Engineer: The target is the PqqA binding protein from Kluyvera intermedia, with this sequence: MKDNVIPAFRRGYRMQWEAAQDSHVVLYPEGMAKLNETAVAILELVDGKQDVAAIVATLDARFPDAGGVGDDVKEFLQSAIEQKWIQCREPE

The starting design is a 76-residue minibinder: SEEIREAIEAARAAFLLYFYEAFKDDLGDPEARREFEEIAERVDAKLQRVRAEARSDQEVLDYLREQYEARMRALQ

This is the structural model for those sequences.
């Protein structure tokens, strides 16, 4: 995954809080998926405007004791692409 | 039962309305229309599976209520 791609939720997919689940979830067409705190922290920054490098920089600043989160962020984003929650575009 | 049938129809409507709102301006494009049709097929298949695999009517109703309410909140 290149640092300059821009992730965005696919059409109709979104993250929201669900009290019945006591969790944030991603809504998908036929269901919902519970998210852990790490997933929420990453997906809150997915806005279709900022690239992966900017997301990693924000999380590195937010969690300075983690020692660099770039590989973990990219691994999660790749999983979210495989699950069809998000898609990435290249800037031009 | 009639309660289950009504609940399934309401959940189906909520699932599809939510995604229809996301697609409605693009449905003139054949590709977007095909994507929405595939979503509808996934929803129908899931609802069939939930009904077939549930151990009780209450299990179906609980599932459907949670899915319906989540979609209604997303539309607000």
């Amino acid at each position: 995954m290149k640092d300059n791609v821009i992730p965005a939720f696919r059409r109709g997919y979104r993250m929201q809080w669900e009290a019945a689940q006591d969790s944030h979830v991603v809504l998908y067409p036929e269901g919902m998926a519970k998210l852990n705190e790490t997933a929420v922290a990453i997906l809150e920054l997915v806005d279709g405007k900022q690239d992966v490098a900017a997301i990693v920089a924000t999380l590195d600043a937010r969690f300075p004791d983690a020692g660099g989160v770039g590989d973990d962020v990219k691994e999660f984003l790749q999983s979210a692409i495989e699950q069809k929650w998000i898609q990435c575009r290249e800037p031009e | 039962s009639e309660e289950i049938r009504e609940a399934i129809e309401a959940a189906r409507a909520a699932f599809l309305l939510y995604f229809y709102e996301a697609f409605k301006d693009d449905l003139g494009d054949p590709e977007a229309r095909r994507e929405f049709e595939e979503i509808a097929e996934r929803v129908d298949a899931k609802l069939q599976r939930v009904r077939a695999e549930a151990r009780s009517d209450q299990e179906v109703l609980d599932y459907l209520r949670e899915q319906y309410e989540a979609r209604m909140r997303a539309l607000q």

Where does it sit on the target?

Analyst: Its three helices cover two stretches of the target. One runs from a loop at Arg11 along a strand to helical Ala20 and Gln21. The other runs from Leu27 to Met32, turning at Pro29 and Glu30. The structures and all changes in binding are computed, not measured.

Engineer: Does the binder substitution Ala70→Ile improve binding, or is it a liability?

Analyst: It's a predicted liability, so the start remains the running best. The binder's Ala70, in helix 3, makes a backbone hydrogen bond to target Gln16. Isoleucine reaches target Glu18, Leu27 and Met32, but that bond disappears, as does the packing of binder Ala74 against target Arg14. The larger side chain may hold the helix away from the strand.

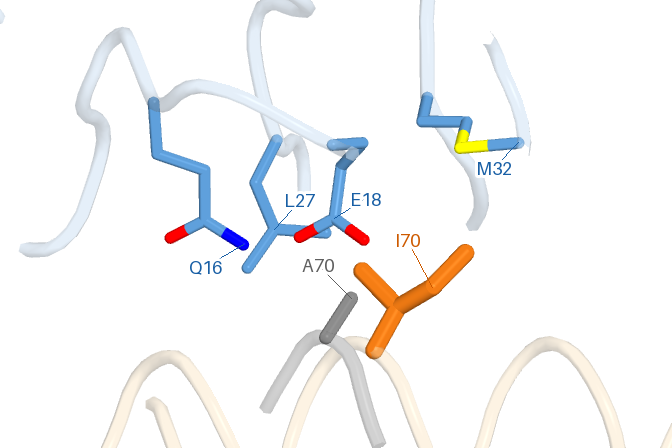
Ala70→Ile, with the old side chain gray, the new one orange, and target Gln16, Glu18, Leu27 and Met32 blue. Only one of the repeated predictions is pictured each time, with dashes for its possible hydrogen bonds; the text counts only contacts that most of the models share.

Engineer: Can I order Tyr18→Trp, Arg55→Gly and Ala70→Ile together without worrying about losing binding?

Analyst: No, binding is predicted to drop. In helix 1, tryptophan keeps the hydrogen bond to target Gly12's backbone but stops packing against that residue. The binder's loop position 55 has no stable target contact either way. Its Ile70 again loses the bond to target Gln16, and polar links to target Arg11, Gln21 and Glu30 go elsewhere.

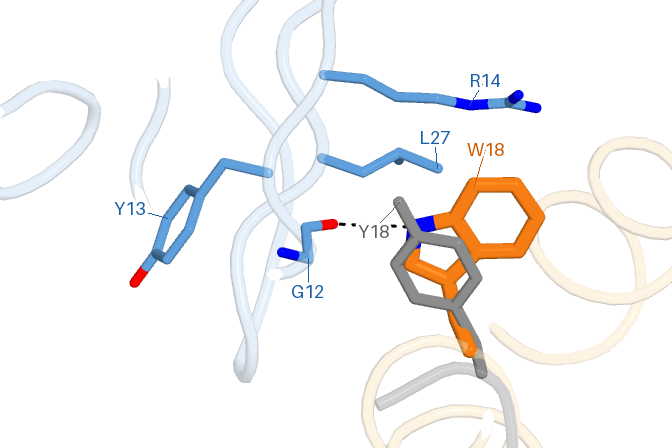
Tyr18→Trp beside target Gly12, Tyr13, Arg14 and Leu27.

Engineer: True or false: Tyr18→Trp with Leu47→Met and Ala70→Val strengthens binding.

Analyst: False; modelled binding gets weaker. The tryptophan behaves as before, and binder position 47, in helix 2, stays off the interface. Valine touches target Met32 but also gives up the bond to target Gln16. Even this much extra bulk may be unwelcome, though the step doesn't isolate it.

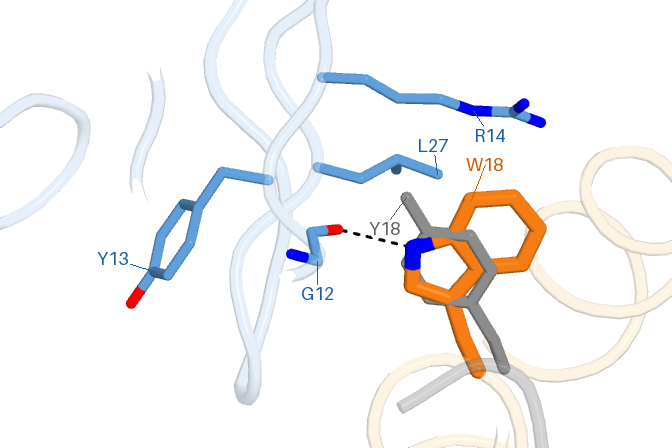
Tyr18→Trp with target Gly12, Tyr13, Arg14 and Leu27 around it.

Engineer: Does Ile39→His help binding or hurt it?

Analyst: It helps slightly in the prediction, and becomes the running best. From helix 2, both side chains rest against target Pro29, but histidine can also donate a hydrogen bond, and forms one with target Glu30. Meanwhile binder Phe19 loses contact with target Gly12, Tyr13 and Tyr28, which may limit the gain.

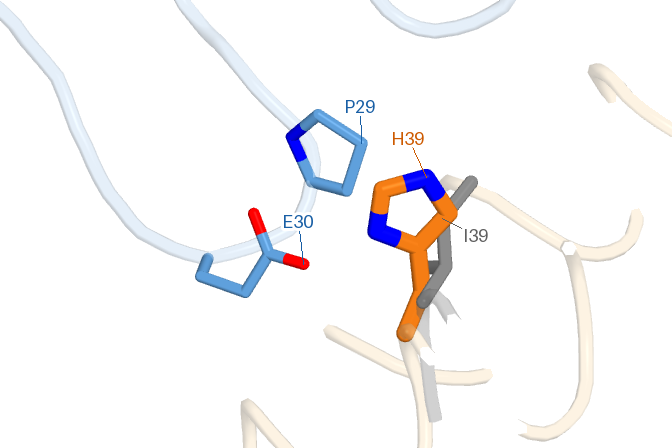
Ile39→His beside target Pro29 and Glu30.

Engineer: Can I add Phe15→Ala, Ala32→Val and Val43→Ile without losing binding?

Analyst: Yes, a slight improvement is expected, and all three carry forward. In helix 1, alanine gives up most of the ring's contact with target Pro29 and Glu30. In helix 2, binder Ile43 covers both, where valine reached only Glu30, while position 32 still just grazes target Arg11. Binder Tyr18 gains contact with target Tyr28, though binder Glu35 loses its salt bridge to target Arg11. No one substitution can take the credit.

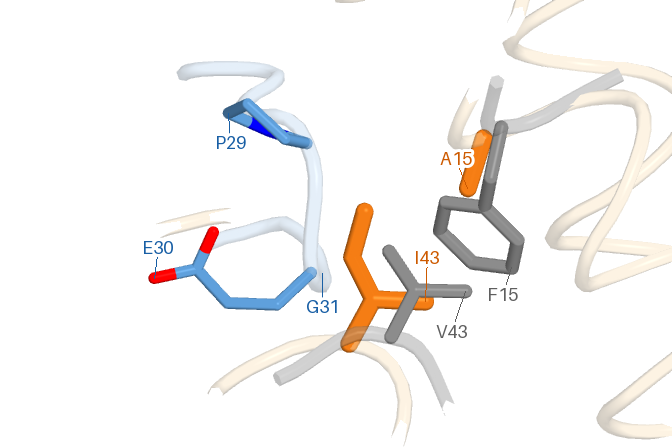
Val43→Ile and Phe15→Ala near target Pro29, Glu30 and Gly31.

Engineer: True or false: Gln67→Leu strengthens binding to the target.

Analyst: False; predicted binding weakens. The binder's Gln67, in helix 3, only brushes target Gly31 and Met32. Leucine settles against that glycine, but binder Tyr18 loses target Leu27 and Tyr28, and binder His39 loses its bond to target Glu30. A small local gain seems to unsettle contacts elsewhere.

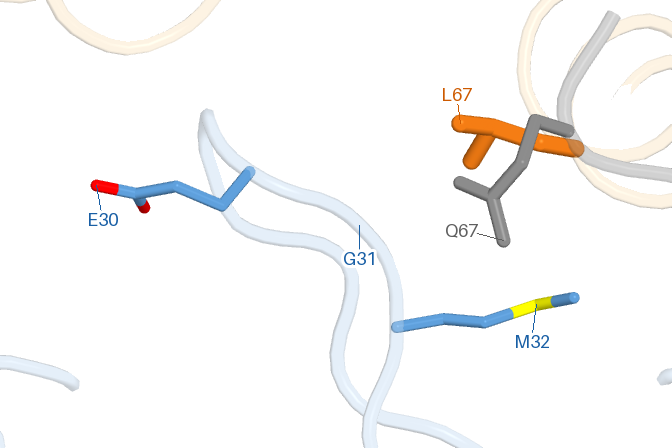
Gln67→Leu beside target Glu30, Gly31 and Met32.

Engineer: Do Leu16→Pro, His39→Phe and Leu47→Met improve binding, or are they a liability?

Analyst: They're a large predicted liability. The binder can't be placed reliably, so there are no new contacts to interpret. Neither leucine had a stable target contact, but proline lacks a backbone NH and could disrupt helix 1. Phenylalanine also can't make histidine's hydrogen bond to target Glu30. Either might contribute.

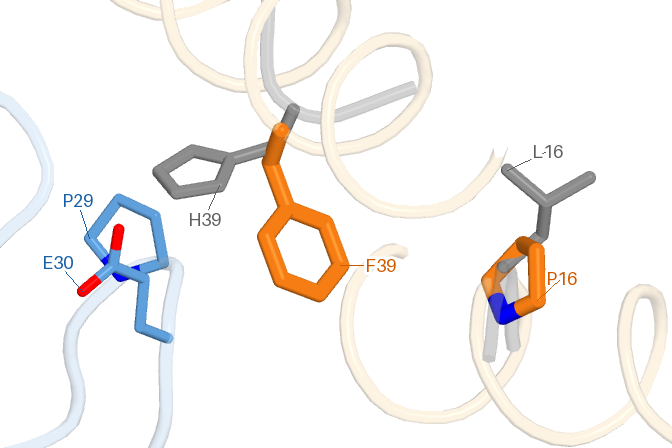
His39→Phe and Leu16→Pro with target Pro29 and Glu30, the old binder overlaid on the new pose.

Engineer: Can I safely order Tyr18→Trp, Glu66→Leu and Ala70→Val?

Analyst: No, binding is expected to fall. The binder's Tyr18 touches target Gly12, Arg14, Leu27, Tyr28 and Pro29, of which tryptophan keeps only Arg14 and Leu27. In helix 3, leucine and valine both reach target Met32, but hydrogen bonds to target Gln21 and Gln16 vanish, along with the tyrosine's to Gly12. The new nonpolar contact apparently doesn't cover those losses.

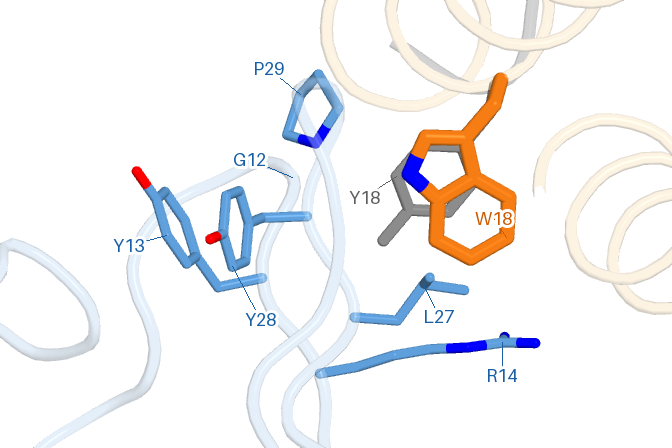
Tyr18→Trp among target Gly12, Arg14, Leu27, Tyr28 and Pro29.

Engineer: True or false: Gln67→Tyr makes binding stronger.

Analyst: False; computed binding is weaker. Tyrosine hydrogen-bonds to the backbone of target Pro29 and Glu30 and leans on the latter, while binder Tyr18 comes away from target Arg14. The contacts alone don't clearly explain the drop.

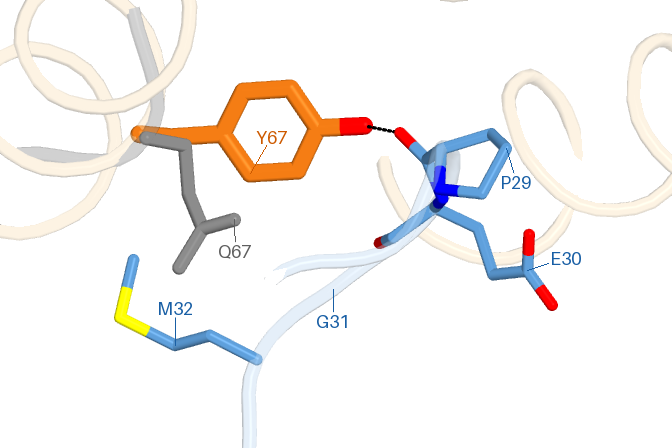
Gln67→Tyr beside target Pro29, Glu30, Gly31 and Met32.

Engineer: Is Glu66→Leu alone an improvement or a liability?

Analyst: A liability, by prediction. The binder's Glu66 lies against target Ala20 and hydrogen-bonds to target Gln21. Leucine touches target Gln21 and Met32, but its side chain can't accept a hydrogen bond. That suggests the bond is worth more here than nonpolar packing.

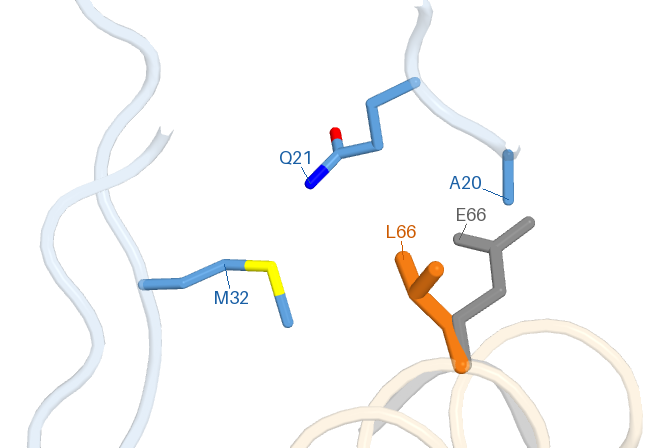
Glu66→Leu near target Ala20, Gln21 and Met32.

Engineer: Can I order Phe23→Tyr without worrying about binding?

Analyst: Yes, predicted binding holds steady, and the running best stays as it is. Either ring, in helix 1, lies against target Arg11. Tyrosine adds a hydrogen bond to that residue's backbone, perhaps worth little more than the bonds to water it replaces.

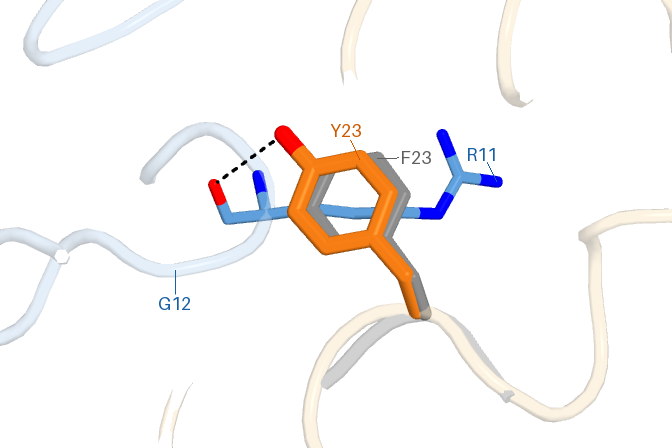
Phe23→Tyr beside target Arg11 and Gly12.

Engineer: True or false: Phe23→Tyr with Val60→Leu and Arg71→His strengthens binding.

Analyst: True, modelled binding improves, and all three join the running best. Binder Tyr23 stays against target Arg11, which gains a backbone hydrogen bond from binder Ala22. In helix 3, position 60 makes no lasting target contact before or after. Binder His71 keeps arginine's packing against target Leu27 and its bonds to the backbone of target Tyr28 and Pro29, losing the one to Gly31. Since the tyrosine alone is neutral, the other substitutions probably matter, but the contacts don't show how.

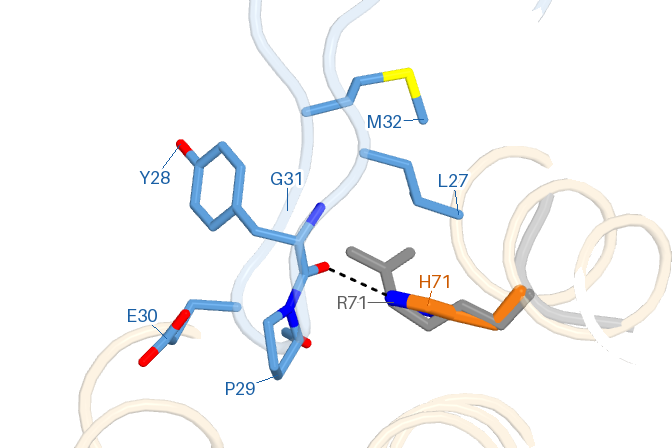
Arg71→His alongside the target stretch from Leu27 to Met32.

Engineer: Does Phe19→Glu improve binding, or is it a liability?

Analyst: It improves predicted binding greatly, giving a new running best. Both side chains, in helix 1, touch target Pro29. Binder Tyr18 gains a hydrogen bond to target Leu27's backbone, and binder Val32 and Gln67 close onto target Arg11 and Gly31, respectively, though binder Ala22 loses its bond. Glutamate forms no salt bridge with the target, so removing the bulky ring may simply let its neighbours settle.

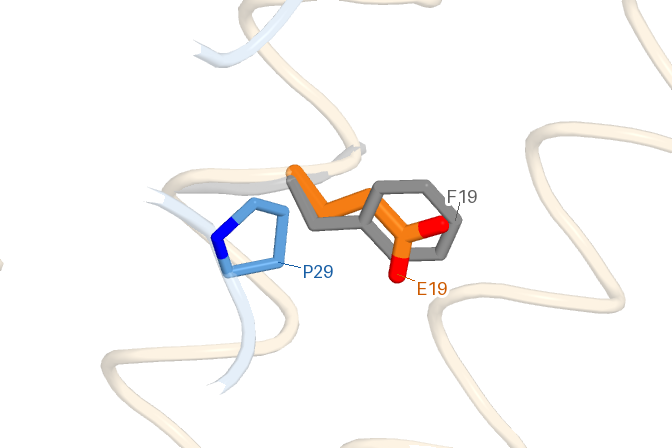
Phe19→Glu next to target Pro29.

Engineer: Can I make Tyr23→Gln without giving up binding?

Analyst: Yes, binding is expected to hold, though the running best keeps tyrosine. Glutamine only skims target Arg11, and binder Asp26 and Val32 stop packing against that arginine while binder Ala22 starts. A ring here seems dispensable.

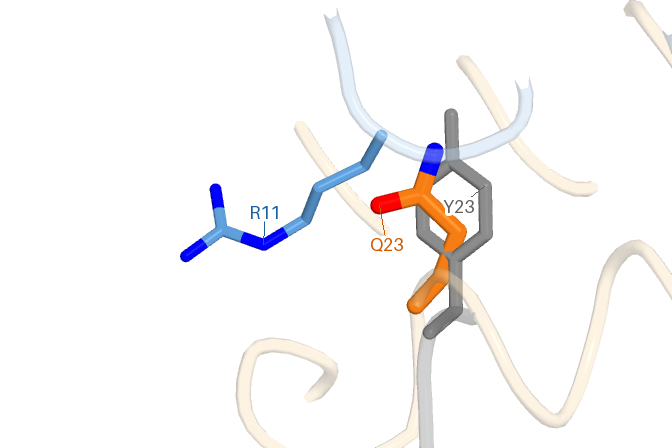
Tyr23→Gln next to target Arg11.

Engineer: True or false: Glu19→Ile strengthens binding.

Analyst: False; predicted binding is essentially unchanged, so glutamate stays. Isoleucine also rests on target Pro29. Binder Tyr18 loses its bond to target Leu27, while binder Lys46 gains one to target Glu30's backbone. With charged and nonpolar residues doing equally well, the earlier gain probably comes from shedding phenylalanine.

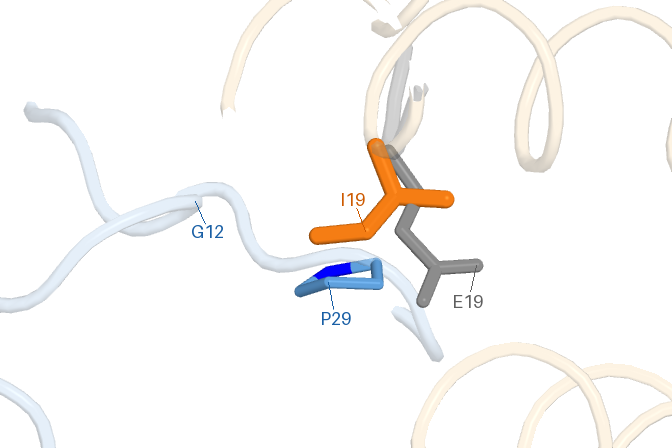
Glu19→Ile near target Gly12 and Pro29.

Engineer: Do Asp26→Val, Val32→Asp and His39→Val help binding or hurt it?

Analyst: Neither; they're computed to be neutral and aren't carried forward. The binder's loop position 26 still touches target Arg11 but loses the salt bridge, and its position 32 loses contact. Binder Val39 keeps target Pro29 but not Tyr13 or Glu30. New hydrogen bonds, from binder Ala22 to target Arg11 and binder Lys46 to target Glu30, may compensate.

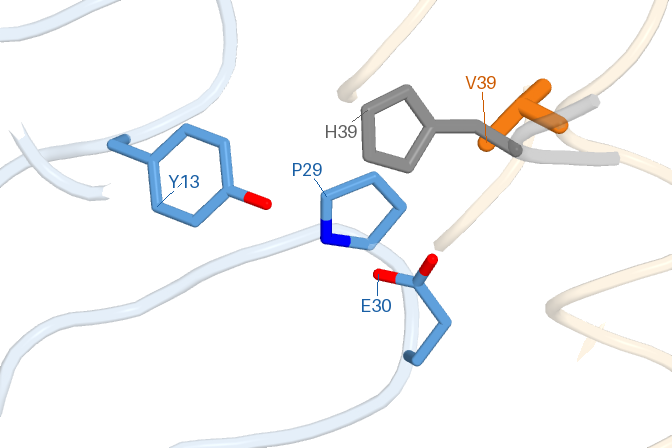
His39→Val beside target Tyr13, Pro29 and Glu30.

Engineer: Can I order Tyr23→Trp, Ile43→Arg and Glu66→Tyr without losing binding?

Analyst: No, predicted binding drops. Tryptophan spreads from target Arg11 to Gly12 and Pro29, while arginine keeps target Glu30 but loses isoleucine's contact with Pro29. Binder Tyr66 covers more surface and trades the bond to target Gln21 for one to target Glu18. Binder Val32, Gln67 and Ala70 all lose packing, so the larger residues may crowd the interface.

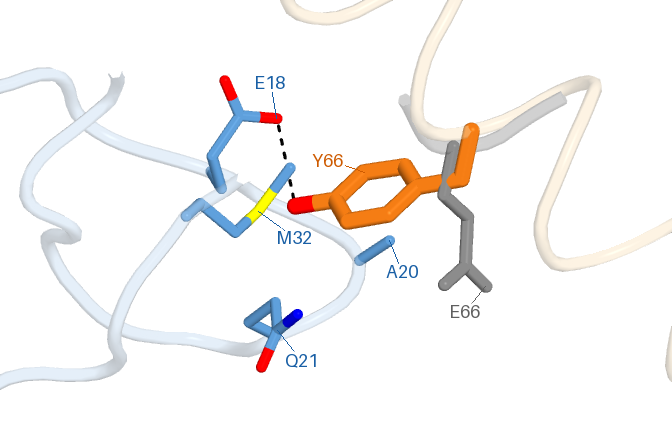
Glu66→Tyr among target Glu18, Ala20, Gln21 and Met32.

Engineer: True or false: Gln67→Asn tightens binding.

Analyst: False; modelled binding is about the same, and glutamine stays. The shorter amide eases off target Gly31, only brushing it and Met32, and binder Lys46 loses contact with target Glu30. Given the leucine and tyrosine results, a modest polar side chain seems to suit this spot.

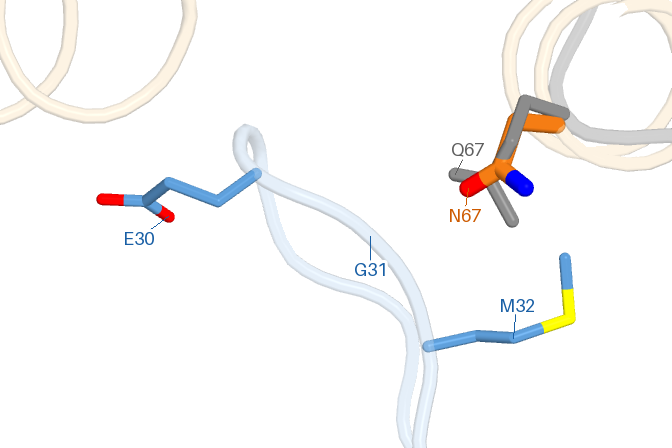
Gln67→Asn beside target Glu30, Gly31 and Met32.

Engineer: Do Glu19→Ser, Glu66→Phe and Ala70→Asn improve binding, or are they a liability?

Analyst: They're a predicted liability. Serine still touches target Pro29. Asparagine keeps the backbone bond to target Gln16 and adds hydrogen bonds to it and to target Glu18. Phenylalanine packs widely but loses the bond to target Gln21, and binder Tyr18 loses its bond to target Leu27. Losing the Gln21 bond fits the other results at binder position 66, but the cause isn't isolated.

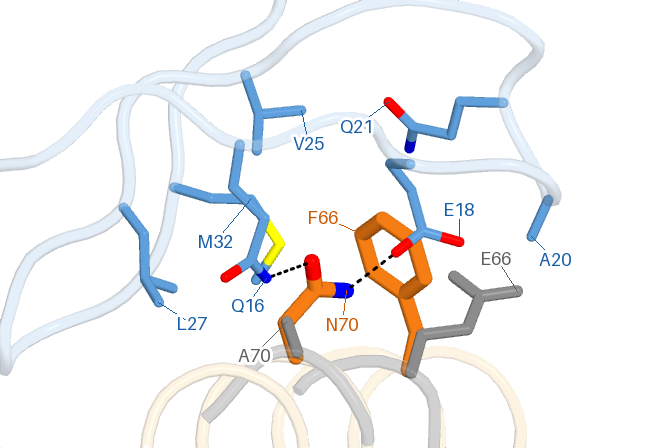
Ala70→Asn and Glu66→Phe near target Gln16, Glu18, Ala20, Gln21 and Met32.

Engineer: Which design comes out best overall?

Analyst: The one carrying Phe15→Ala, Phe19→Glu, Phe23→Tyr, Ala32→Val, Ile39→His, Val43→Ile, Val60→Leu and Arg71→His, which is predicted to bind far better than the start: SEEIREAIEAARAAALLYEYEAYKDDLGDPEVRREFEEHAERIDAKLQRVRAEARSDQELLDYLREQYEAHMRALQ

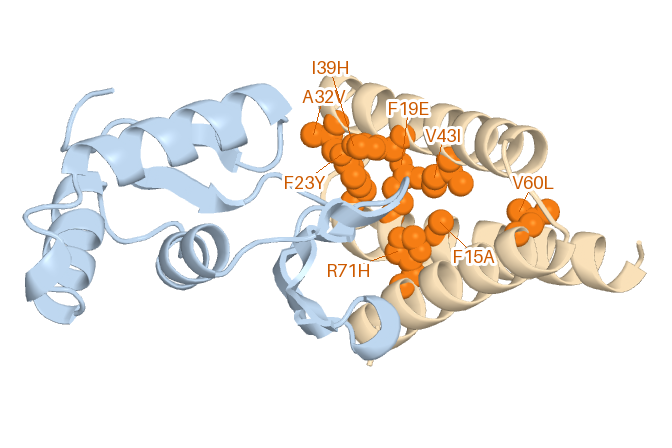
The whole final complex, with the target pale blue, the binder pale orange, and side chains that differ from the start as orange spheres.

Engineer: So what does this target want from a binder?

Analyst: The predictions favor tyrosine at binder position 18, hydrogen-bonding to the backbone of target Gly12 and Leu27. Along helix 3, they favor Glu66 facing target Gln21, an amide at 67, and a small Ala70 close to target Gln16. Binder His71 lies against target Leu27, binder Arg73 pairs with target Glu18, and binder Ala74 meets target Arg14.

Around target Pro29 and Glu30, they favor glutamate or isoleucine over phenylalanine at binder position 19, and slightly prefer histidine to isoleucine at 39, with binder Arg42, Ile43 and Lys46 completing the patch. Binder positions 23, 26 and 32, around target Arg11, appear more tolerant.

They argue against leucine at binder position 66, leucine or tyrosine at 67, and isoleucine at 70. Tryptophan at 18, aromatic rings at 66 and proline in helix 1 are also suspect, though they appear only alongside other substitutions. On this surface, extra contact from a bigger side chain often comes with weaker predicted binding.